# Nanobody variants against the His-Xaa-Ser system protein HxsD

Target, HxsD from the DPANN group: MCLENVNIDEKSKTMTVKLNPQLYSSSCVMRASYRFTDDFNVKVDGDPMSELEVRFSPKEEEDNPSEKDWRDLVDVFYNELIHTNVEEEQARRYADTRNALIGAAMKTIIEVPHKKKEKVAEK

Starting nanobody, numbered sequentially along the chain: DVQLVESGGGVVQPGGSLRLSCVASGYGLELYDFGWYRQAPGKEREKVAHIDRDFDTTYADSAKGRFTISRDESKNTVYLQMNSLRPEDTAAYYCRAYLNMVGKSYWGQGTLVTVSS

In silico complex, binder last:
Amino acid sequence: MCLENVNIDEKSKTMTVKLNPQLYSSSCVMRASYRFTDDFNVKVDGDPMSELEVRFSPKEEEDNPSEKDWRDLVDVFYNELIHTNVEEEQARRYADTRNALIGAAMKTIIEVPHKKKEKVAEK
Amino acid sequence: DVQLVESGGGVVQPGGSLRLSCVASGYGLELYDFGWYRQAPGKEREKVAHIDRDFDTTYADSAKGRFTISRDESKNTVYLQMNSLRPEDTAAYYCRAYLNMVGKSYWGQGTLVTVSS
Repeated sequence: MCLENVNIDEKSKTMTVKLNPQLYSSSCVMRASYRFTDDFNVKVDGDPMSELEVRFSPKEEEDNPSEKDWRDLVDVFYNELIHTNVEEEQARRYADTRNALIGAAMKTIIEVPHKKKEKVAEK
Repeated sequence: DVQLVESGGGVVQPGGSLRLSCVASGYGLELYDFGWYRQAPGKEREKVAHIDRDFDTTYADSAKGRFTISRDESKNTVYLQMNSLRPEDTAAYYCRAYLNMVGKSYWGQGTLVTVSS
């Protein structure tokens, strides 16, 4: 059984996954895809309002992944997408709760400590 | 990136047993084959045992019947059970993770096994 949103092209040695941005945000797709860039060339393209496309290819010309190799990678990539999506949803829910708590504290006239300088290098 | 940490080496008498462990970390570990290699002083590194991502195993002739490679996906750990050890098994043992579809290997730092009385 072939997945209609997955295309394996033997000539170009690519595997392409098309994703619904209403199910997976562009942020989710980019973060999940990034985790594979050490081992593959990964290109994210498309329209974040209608259809996202992720294309995998080998970094070296001599590499020739089999159909089973690509199918296994697809499964691992989907698991990573789901994991990333859950992480983003949990982070959003935490942020909503934290923002409500900060708002309640500010109504009680509690001085918020001075925010430290941005920590741009920690990530 | 895949990182590998070996442990379980040590000094053991001939006929003894040791169990080596290789803890793997990284993304997509299900895609990898794993193996144990060894290198004795003055010799080339040689394969000892291999387990692919479908859990099929192969062994060097010197290891057959004495060594068993296994893989615990829940702990991301690969084991080498070594029984009936001989002095010629003395070597540094290295864990290898191999992403066959793109020909990429990651190696651990090694763990020393010494078989002597």

Everything said here about structures and binding comes from computed predictions, not measurements.

## Variant 1

With Glu30Lys/Leu99Gly/Lys104Pro, the modelled interface deteriorates sharply, leaving no reliable binding mode. In CDR3, Leu99 rests against target Asp39, while Lys104 forms a salt bridge with it and hydrogen-bonds to the target's Asp38 backbone. Glycine and proline give up those side-chain interactions, though the charge reversal in CDR1, beside target Val76, may also contribute.

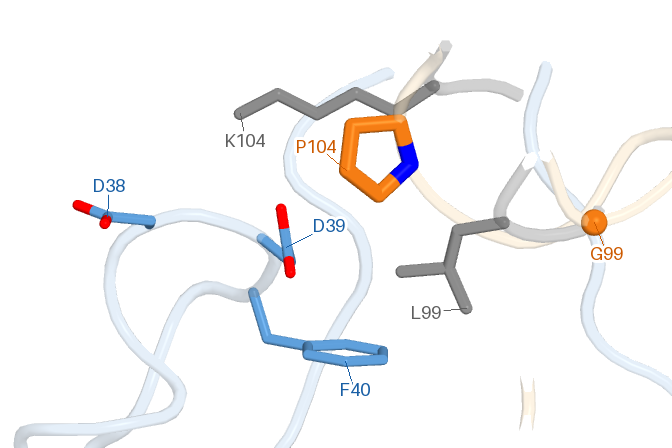
Lys104Pro and Leu99Gly overlaid on the parent pose near Asp38, Asp39 and Phe40, with old side chains gray, new ones orange and target residues blue. Dashes in these pictures mark polar contacts in a single prediction; the text goes by what most predictions agree on, which may be fewer bonds.

## Variant 2

Tyr32Asn/Leu99Asp/Gly103Val makes the modelled interface deteriorate severely, and the placement becomes uncertain. The nanobody's Tyr32 hydrogen-bonds to target Asp39, which asparagine may not reach, and Asp99 would set one carboxylate against another. Valine also adds bulk where Gly103 skims target Asp63.

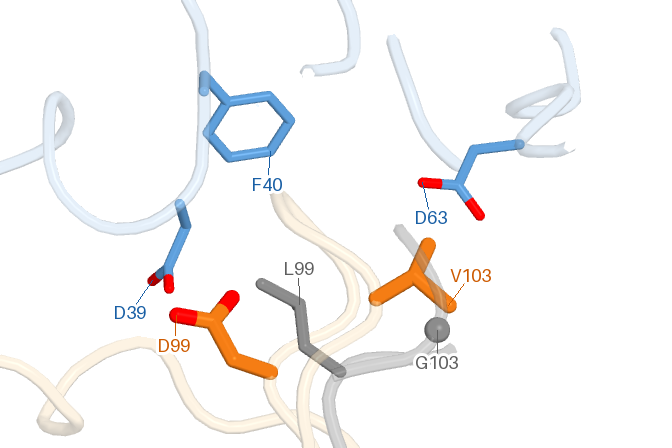
Gly103Val and Leu99Asp overlaid on the parent pose near target Asp39, Phe40 and Asp63.

## Variant 3

Tyr98Asp improves the modelled interface and gives the new parent sequence. Neither side chain at this CDR3 position makes lasting contact with HxsD, and the only new feature, nanobody Asp54 nearing target Asp72, looks unfavorable. The contacts do not explain the gain.

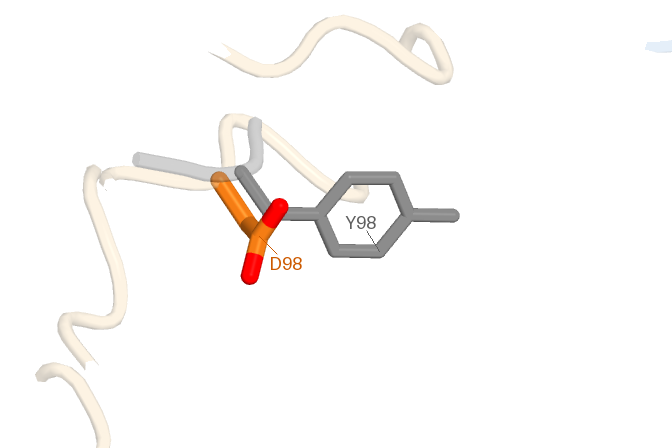
Tyr98Asp, with no target residue near enough to be drawn.

## Variant 4

On introducing Arg53His/Asp54Gln/Met101Arg, the modelled interface deteriorates greatly, with no dependable pose. CDR2 gives up its salt bridges to a target helix, from Arg53 to Asp69 and Asp72, and from Asp54 to Lys68. Arginine also brings charge to where CDR3's Met101 nestles against target Phe40, Pro65 and Asp69. Any of these could be responsible.

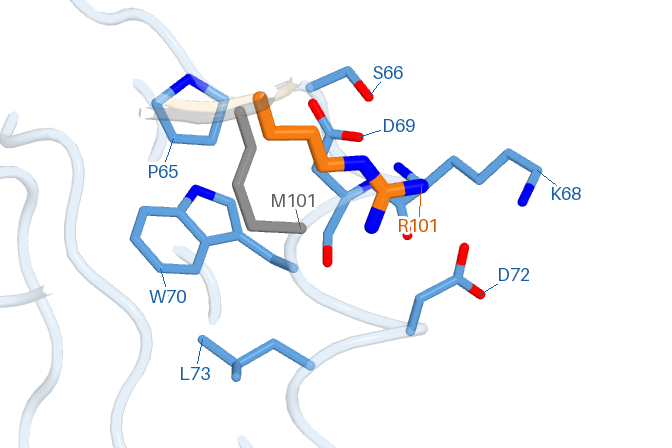
Met101Arg overlaid on the parent pose near target Pro65, Asp69, Trp70 and Leu73.

## Variant 5

Tyr27Phe/Thr58Asp improves the modelled interface, and both mutations enter the parent sequence. In CDR1, Phe27 keeps tyrosine's contacts with target Arg35 and Glu80 and adds Phe36, perhaps because the ring settles better without its hydroxyl. Nanobody Asp1 and Tyr32 lose their hydrogen bonds to target Asp38 and Asp39. Position 58 in CDR2 stays clear of the target, making Phe27 the likelier, though unproven, contributor.

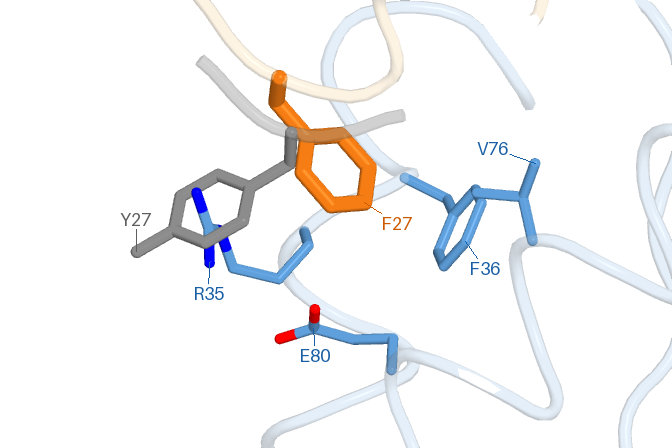
Tyr27Phe among target Arg35, Phe36, Val76 and Glu80.

## Variant 6

The modelled interface deteriorates with Leu31Ile. In CDR1, leucine lies against Asp72, Leu73 and Val76 on a target helix, whereas isoleucine misses Leu73. Branching nearer the backbone probably fits less well, and new contacts from nanobody Met101 to target Trp70 and Leu73 do not compensate.

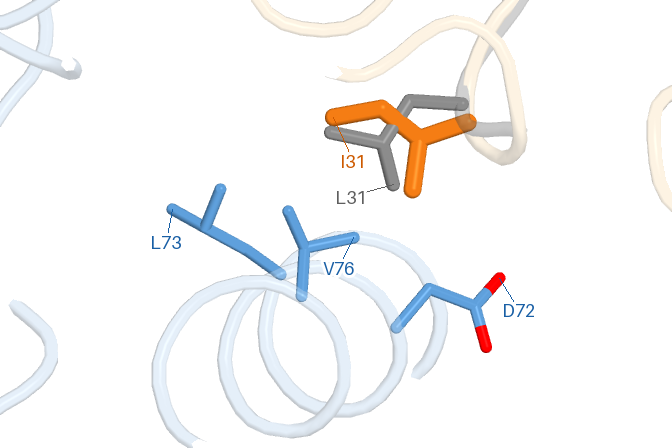
Leu31Ile beside target Asp72, Leu73 and Val76.

## Variant 7

Under Glu30Gly/Leu31Phe/Lys104Ala, the modelled interface deteriorates drastically and no trustworthy arrangement emerges. The mutations remove Glu30's contact with target Val76, enlarge the side chain facing target Leu73, and delete the salt bridge to target Asp39. This variant cannot separate their effects.

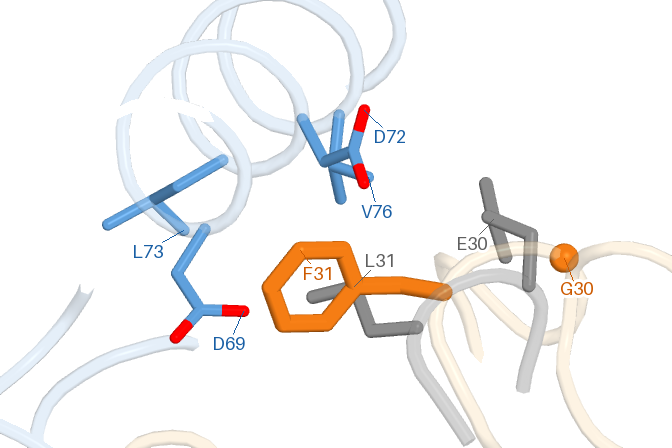
Leu31Phe and Glu30Gly near target Asp72, Leu73 and Val76.

## Variant 8

With Leu31Phe alone, the modelled interface deteriorates severely, again without a reliable pose. This mutation would suffice to account for variant 7. Since isoleucine also falls short, the site over target Leu73 and Val76 seems to select for leucine's shape as well as its hydrophobicity.

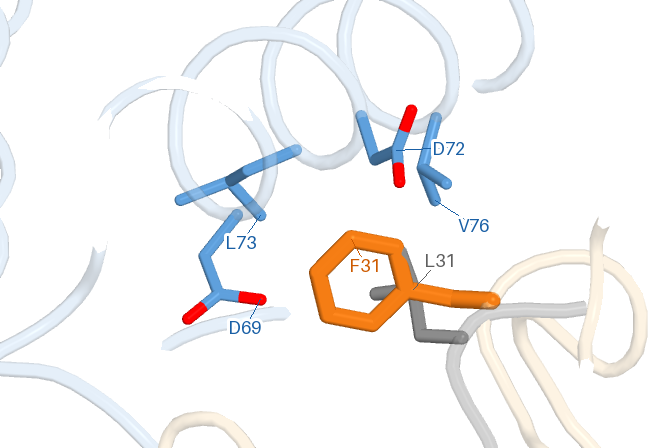
Leu31Phe beside target Asp69, Asp72, Leu73 and Val76.

## Variant 9

Phe27Tyr/Leu99Asn causes the modelled interface to deteriorate greatly. Tyr27 loses target Phe36, and the polar Asn99 only grazes target Asp39. The hydrogen bonds from nanobody Asp1 and Tyr32 return, suggesting that they matter less than the lost packing.

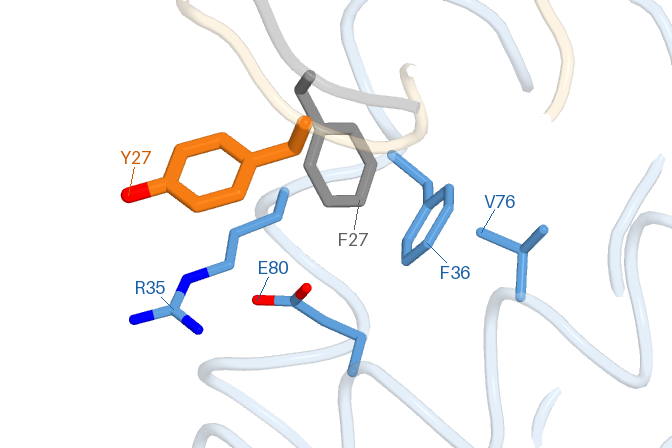
Phe27Tyr among target Arg35, Phe36, Val76 and Glu80.

## Variant 10

Given Lys104Tyr, the modelled interface deteriorates. The ring leans on target Asp39 but replaces neither lysine's salt bridge nor its hydrogen bond to the Asp38 backbone. The pose shifts, and nanobody Asp1 approaches the similarly charged target Asp38. This acidic patch appears to prefer a cation.

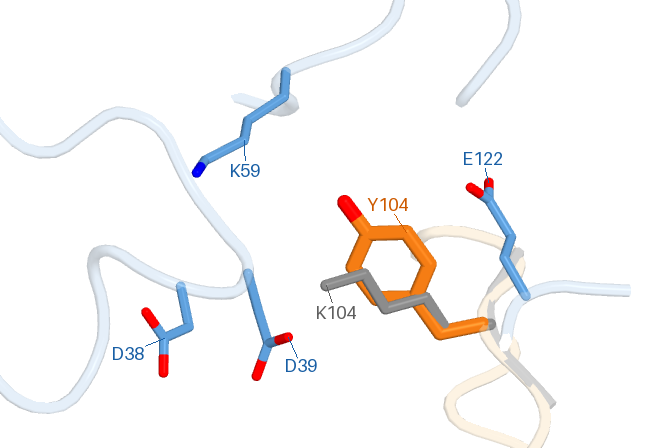
Lys104Tyr with target Asp38, Asp39, Lys59 and Glu122.

## Variant 11

With Arg53Gly/Val102His, the modelled interface deteriorates markedly. Gly53 cannot reach target Asp69 and Asp72, so arginine's salt bridges vanish. In CDR3, His102 gives up valine's hydrophobic contact with target Phe40 and merely brushes Asp63. Both losses plausibly contribute.

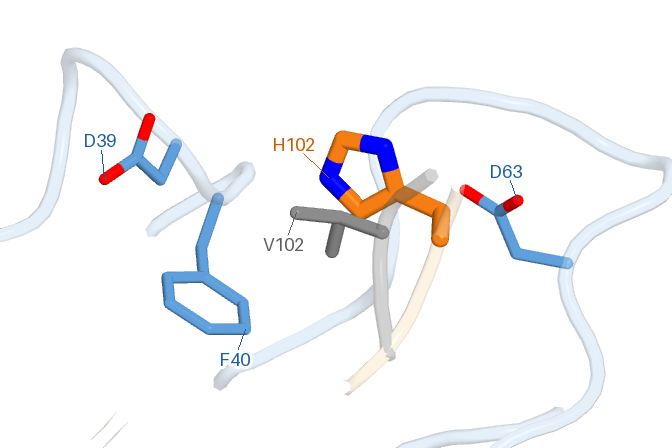
Val102His near target Asp39, Phe40 and Asp63.

## Variant 12

Lys104Ala makes the modelled interface deteriorate. Alanine scarcely reaches target Asp39, and a regained hydrogen bond from nanobody Asp1 to target Asp38 does not make up for lysine's polar contacts. Both a small and a large neutral residue now fall short, which points to the value of the charged amino group.

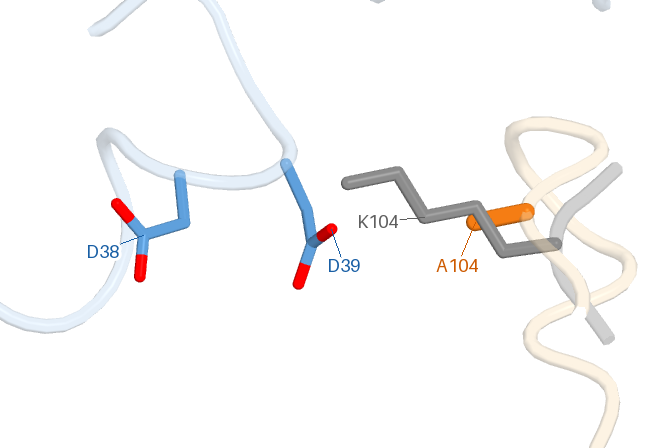
Lys104Ala beside target Asp38 and Asp39.

## Variant 13

The pair Arg53His/Asp54Tyr makes the modelled interface deteriorate sharply, leaving the pose unresolved. The parent's salt bridges to target Lys68, Asp69 and Asp72 all depend on these positions. Histidine is shorter than arginine and mostly neutral, so it is probably a poor substitute, but neither mutation is isolated here.

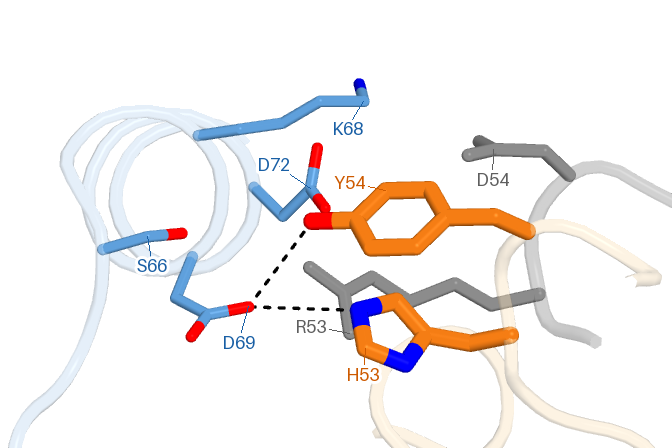
Arg53His and Asp54Tyr near target Lys68, Asp69 and Asp72.

## Variant 14

With Gly28Ala/Asp54Tyr/Leu99Tyr, the modelled interface improves, and all three mutations join the parent sequence. Tyr54 trades the salt bridge to target Lys68 for packing against Lys68 and Asp72, and hydrogen-bonds to the Asp72 that aspartate would repel. Tyr99 maintains contact with target Asp39, which nanobody Val102 now also reaches, while Ala28 in CDR1 lightly meets target Val76. The credit cannot be divided, but Tyr54 is evidently tolerated here, which casts suspicion on His53 in variant 13.

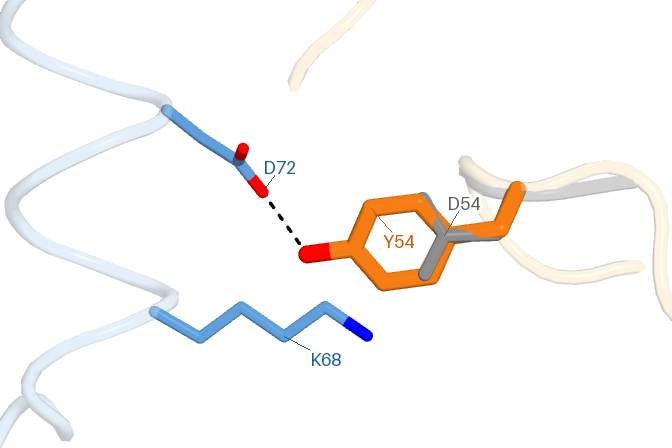
Asp54Tyr beside target Lys68 and Asp72.

## Variant 15

Tyr54Thr/Tyr99Leu leads the modelled interface to deteriorate. Threonine only skims target Lys68 and loses the packing and hydrogen bond at Asp72, presumably for lack of reach. Leu99 still meets target Asp39, but nanobody Val102 no longer does.

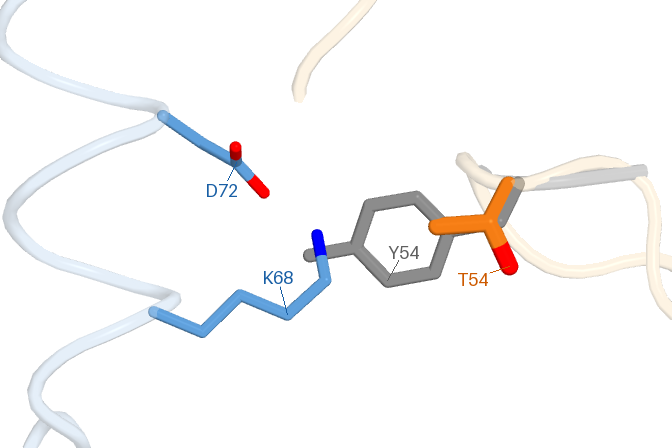
Tyr54Thr beside target Lys68 and Asp72.

## Variant 16

With Phe27Tyr/Glu30Gly/Tyr54Asp, the modelled interface deteriorates substantially. Tyr27 retains only target Arg35, and Gly30 lets go of target Val76. Asp54 recovers its salt bridge to target Lys68 but again sits near the negative Asp72. Packing thins in both CDR1 and CDR2, and the restored ion pair does not offset it.

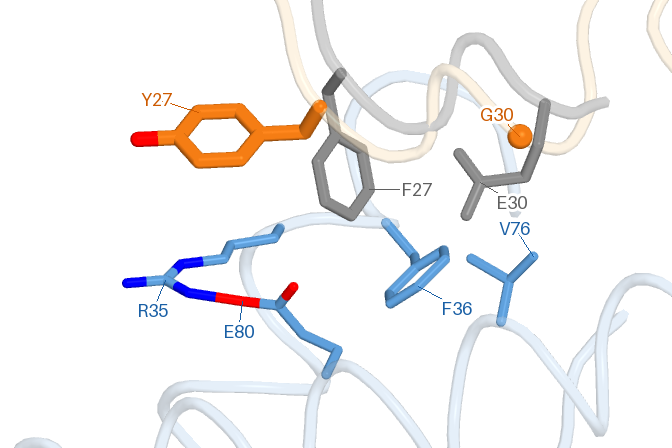
Phe27Tyr and Glu30Gly near target Arg35, Phe36, Val76 and Glu80.

## Variant 17

After Tyr54Leu/Val102Thr/Gly103Leu, the modelled interface deteriorates severely and the nanobody has no convincing placement. Leu54 cannot hydrogen-bond to target Asp72, Thr102 puts a hydroxyl where valine meets target Phe40, and Leu103 may crowd the loop near target Asp63. Their separate costs are unknown.

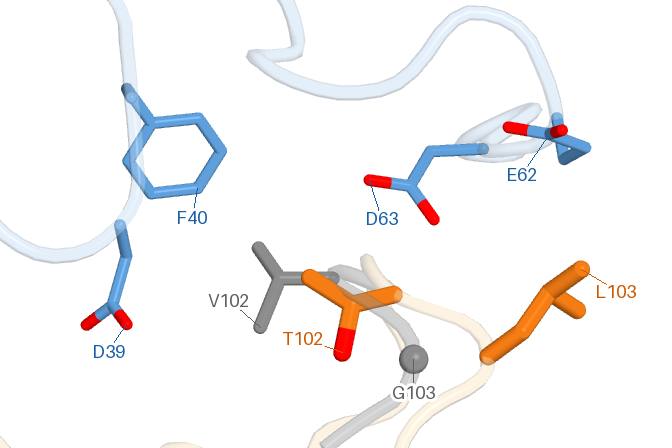
Val102Thr and Gly103Leu near target Asp39, Phe40, Glu62 and Asp63.

## Variant 18

The modelled interface deteriorates with Phe27Tyr/Asp98Ala/Tyr99Leu. Tyr27 loses target Phe36 and Glu80, while position 98 remains out of contact. As in variant 15, Leu99 coincides with nanobody Val102 leaving target Asp39, hinting that Tyr99 helps position CDR3.

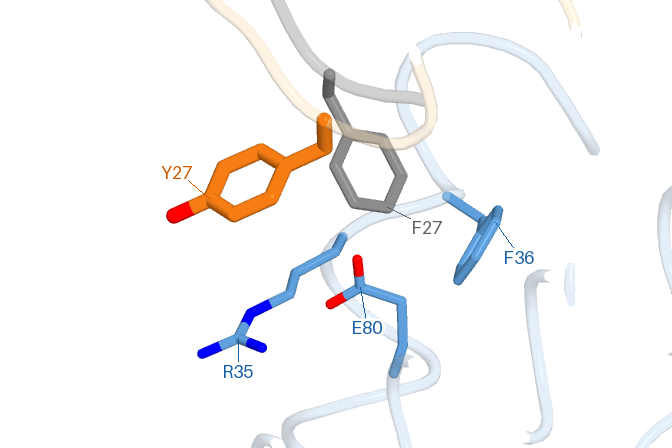
Phe27Tyr beside target Arg35, Phe36 and Glu80.

## Variant 19

Phe27Trp/Val102Tyr/Lys104Asn makes the modelled interface deteriorate drastically, with no credible pose remaining. Larger rings may overfill the sites beside target Phe36 and Phe40, and asparagine lacks the charge to pair with target Asp39. Only position 104 has independent evidence of sensitivity.

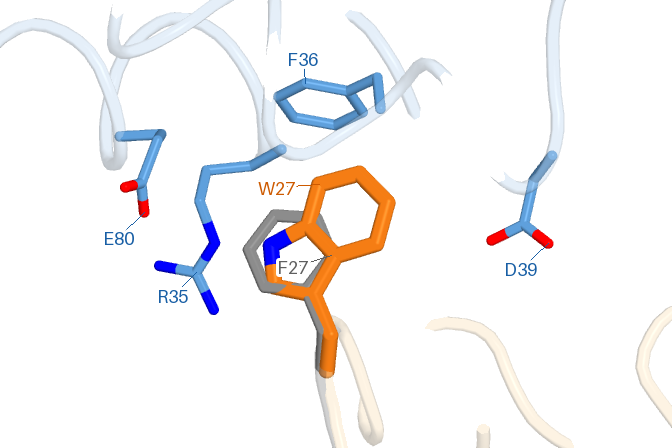
Phe27Trp overlaid on the parent pose near target Arg35, Phe36, Asp39 and Glu80.

## The resulting design

The best design is variant 14, which carries Tyr27Phe/Gly28Ala/Asp54Tyr/Thr58Asp/Tyr98Asp/Leu99Tyr. Its modelled interface is confidently predicted and greatly improved over the start.

Final sequence: DVQLVESGGGVVQPGGSLRLSCVASGFALELYDFGWYRQAPGKEREKVAHIDRYFDTDYADSAKGRFTISRDESKNTVYLQMNSLRPEDTAAYYCRADYNMVGKSYWGQGTLVTVSS

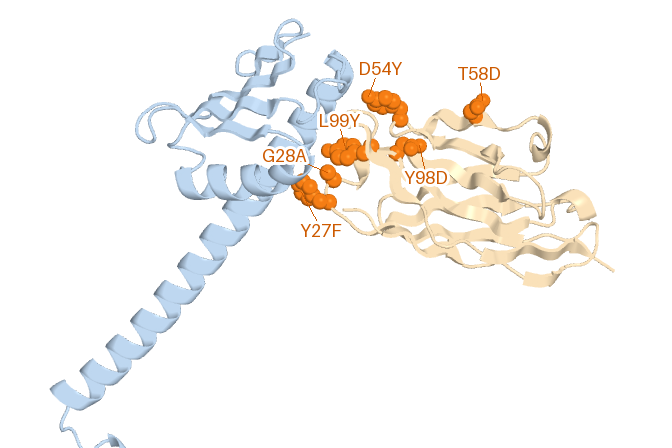
The final complex, with the target pale blue, the nanobody pale orange and side chains that differ from the start as orange spheres.

## What HxsD wants from a binder

The predictions favor well-fitted hydrophobic side chains combined with positive charges facing the target's aspartates. In CDR1, that means Phe27 against target Arg35, Phe36 and Glu80, and Leu31 against target Leu73 and Val76, with Glu30 alongside. In CDR2, Arg53 bridges target Asp69 and Asp72, while Tyr54 supplies a ring and a hydrogen-bond donor over target Lys68 and Asp72. In CDR3, Met101 and Val102 cover target Phe40, Tyr99 rests on Asp39, and Lys104 engages Asp38 and Asp39. Nanobody Asp98 is also favored, for reasons the contacts do not reveal.

The clearest things to avoid, each tested singly, are reshaping Leu31 and neutralizing Lys104. Combined mutations also argue, less firmly, against replacing Arg53, Met101 or Val102, returning to tyrosine at 27, placing small or short polar residues at 99, and adding bulk at Gly103.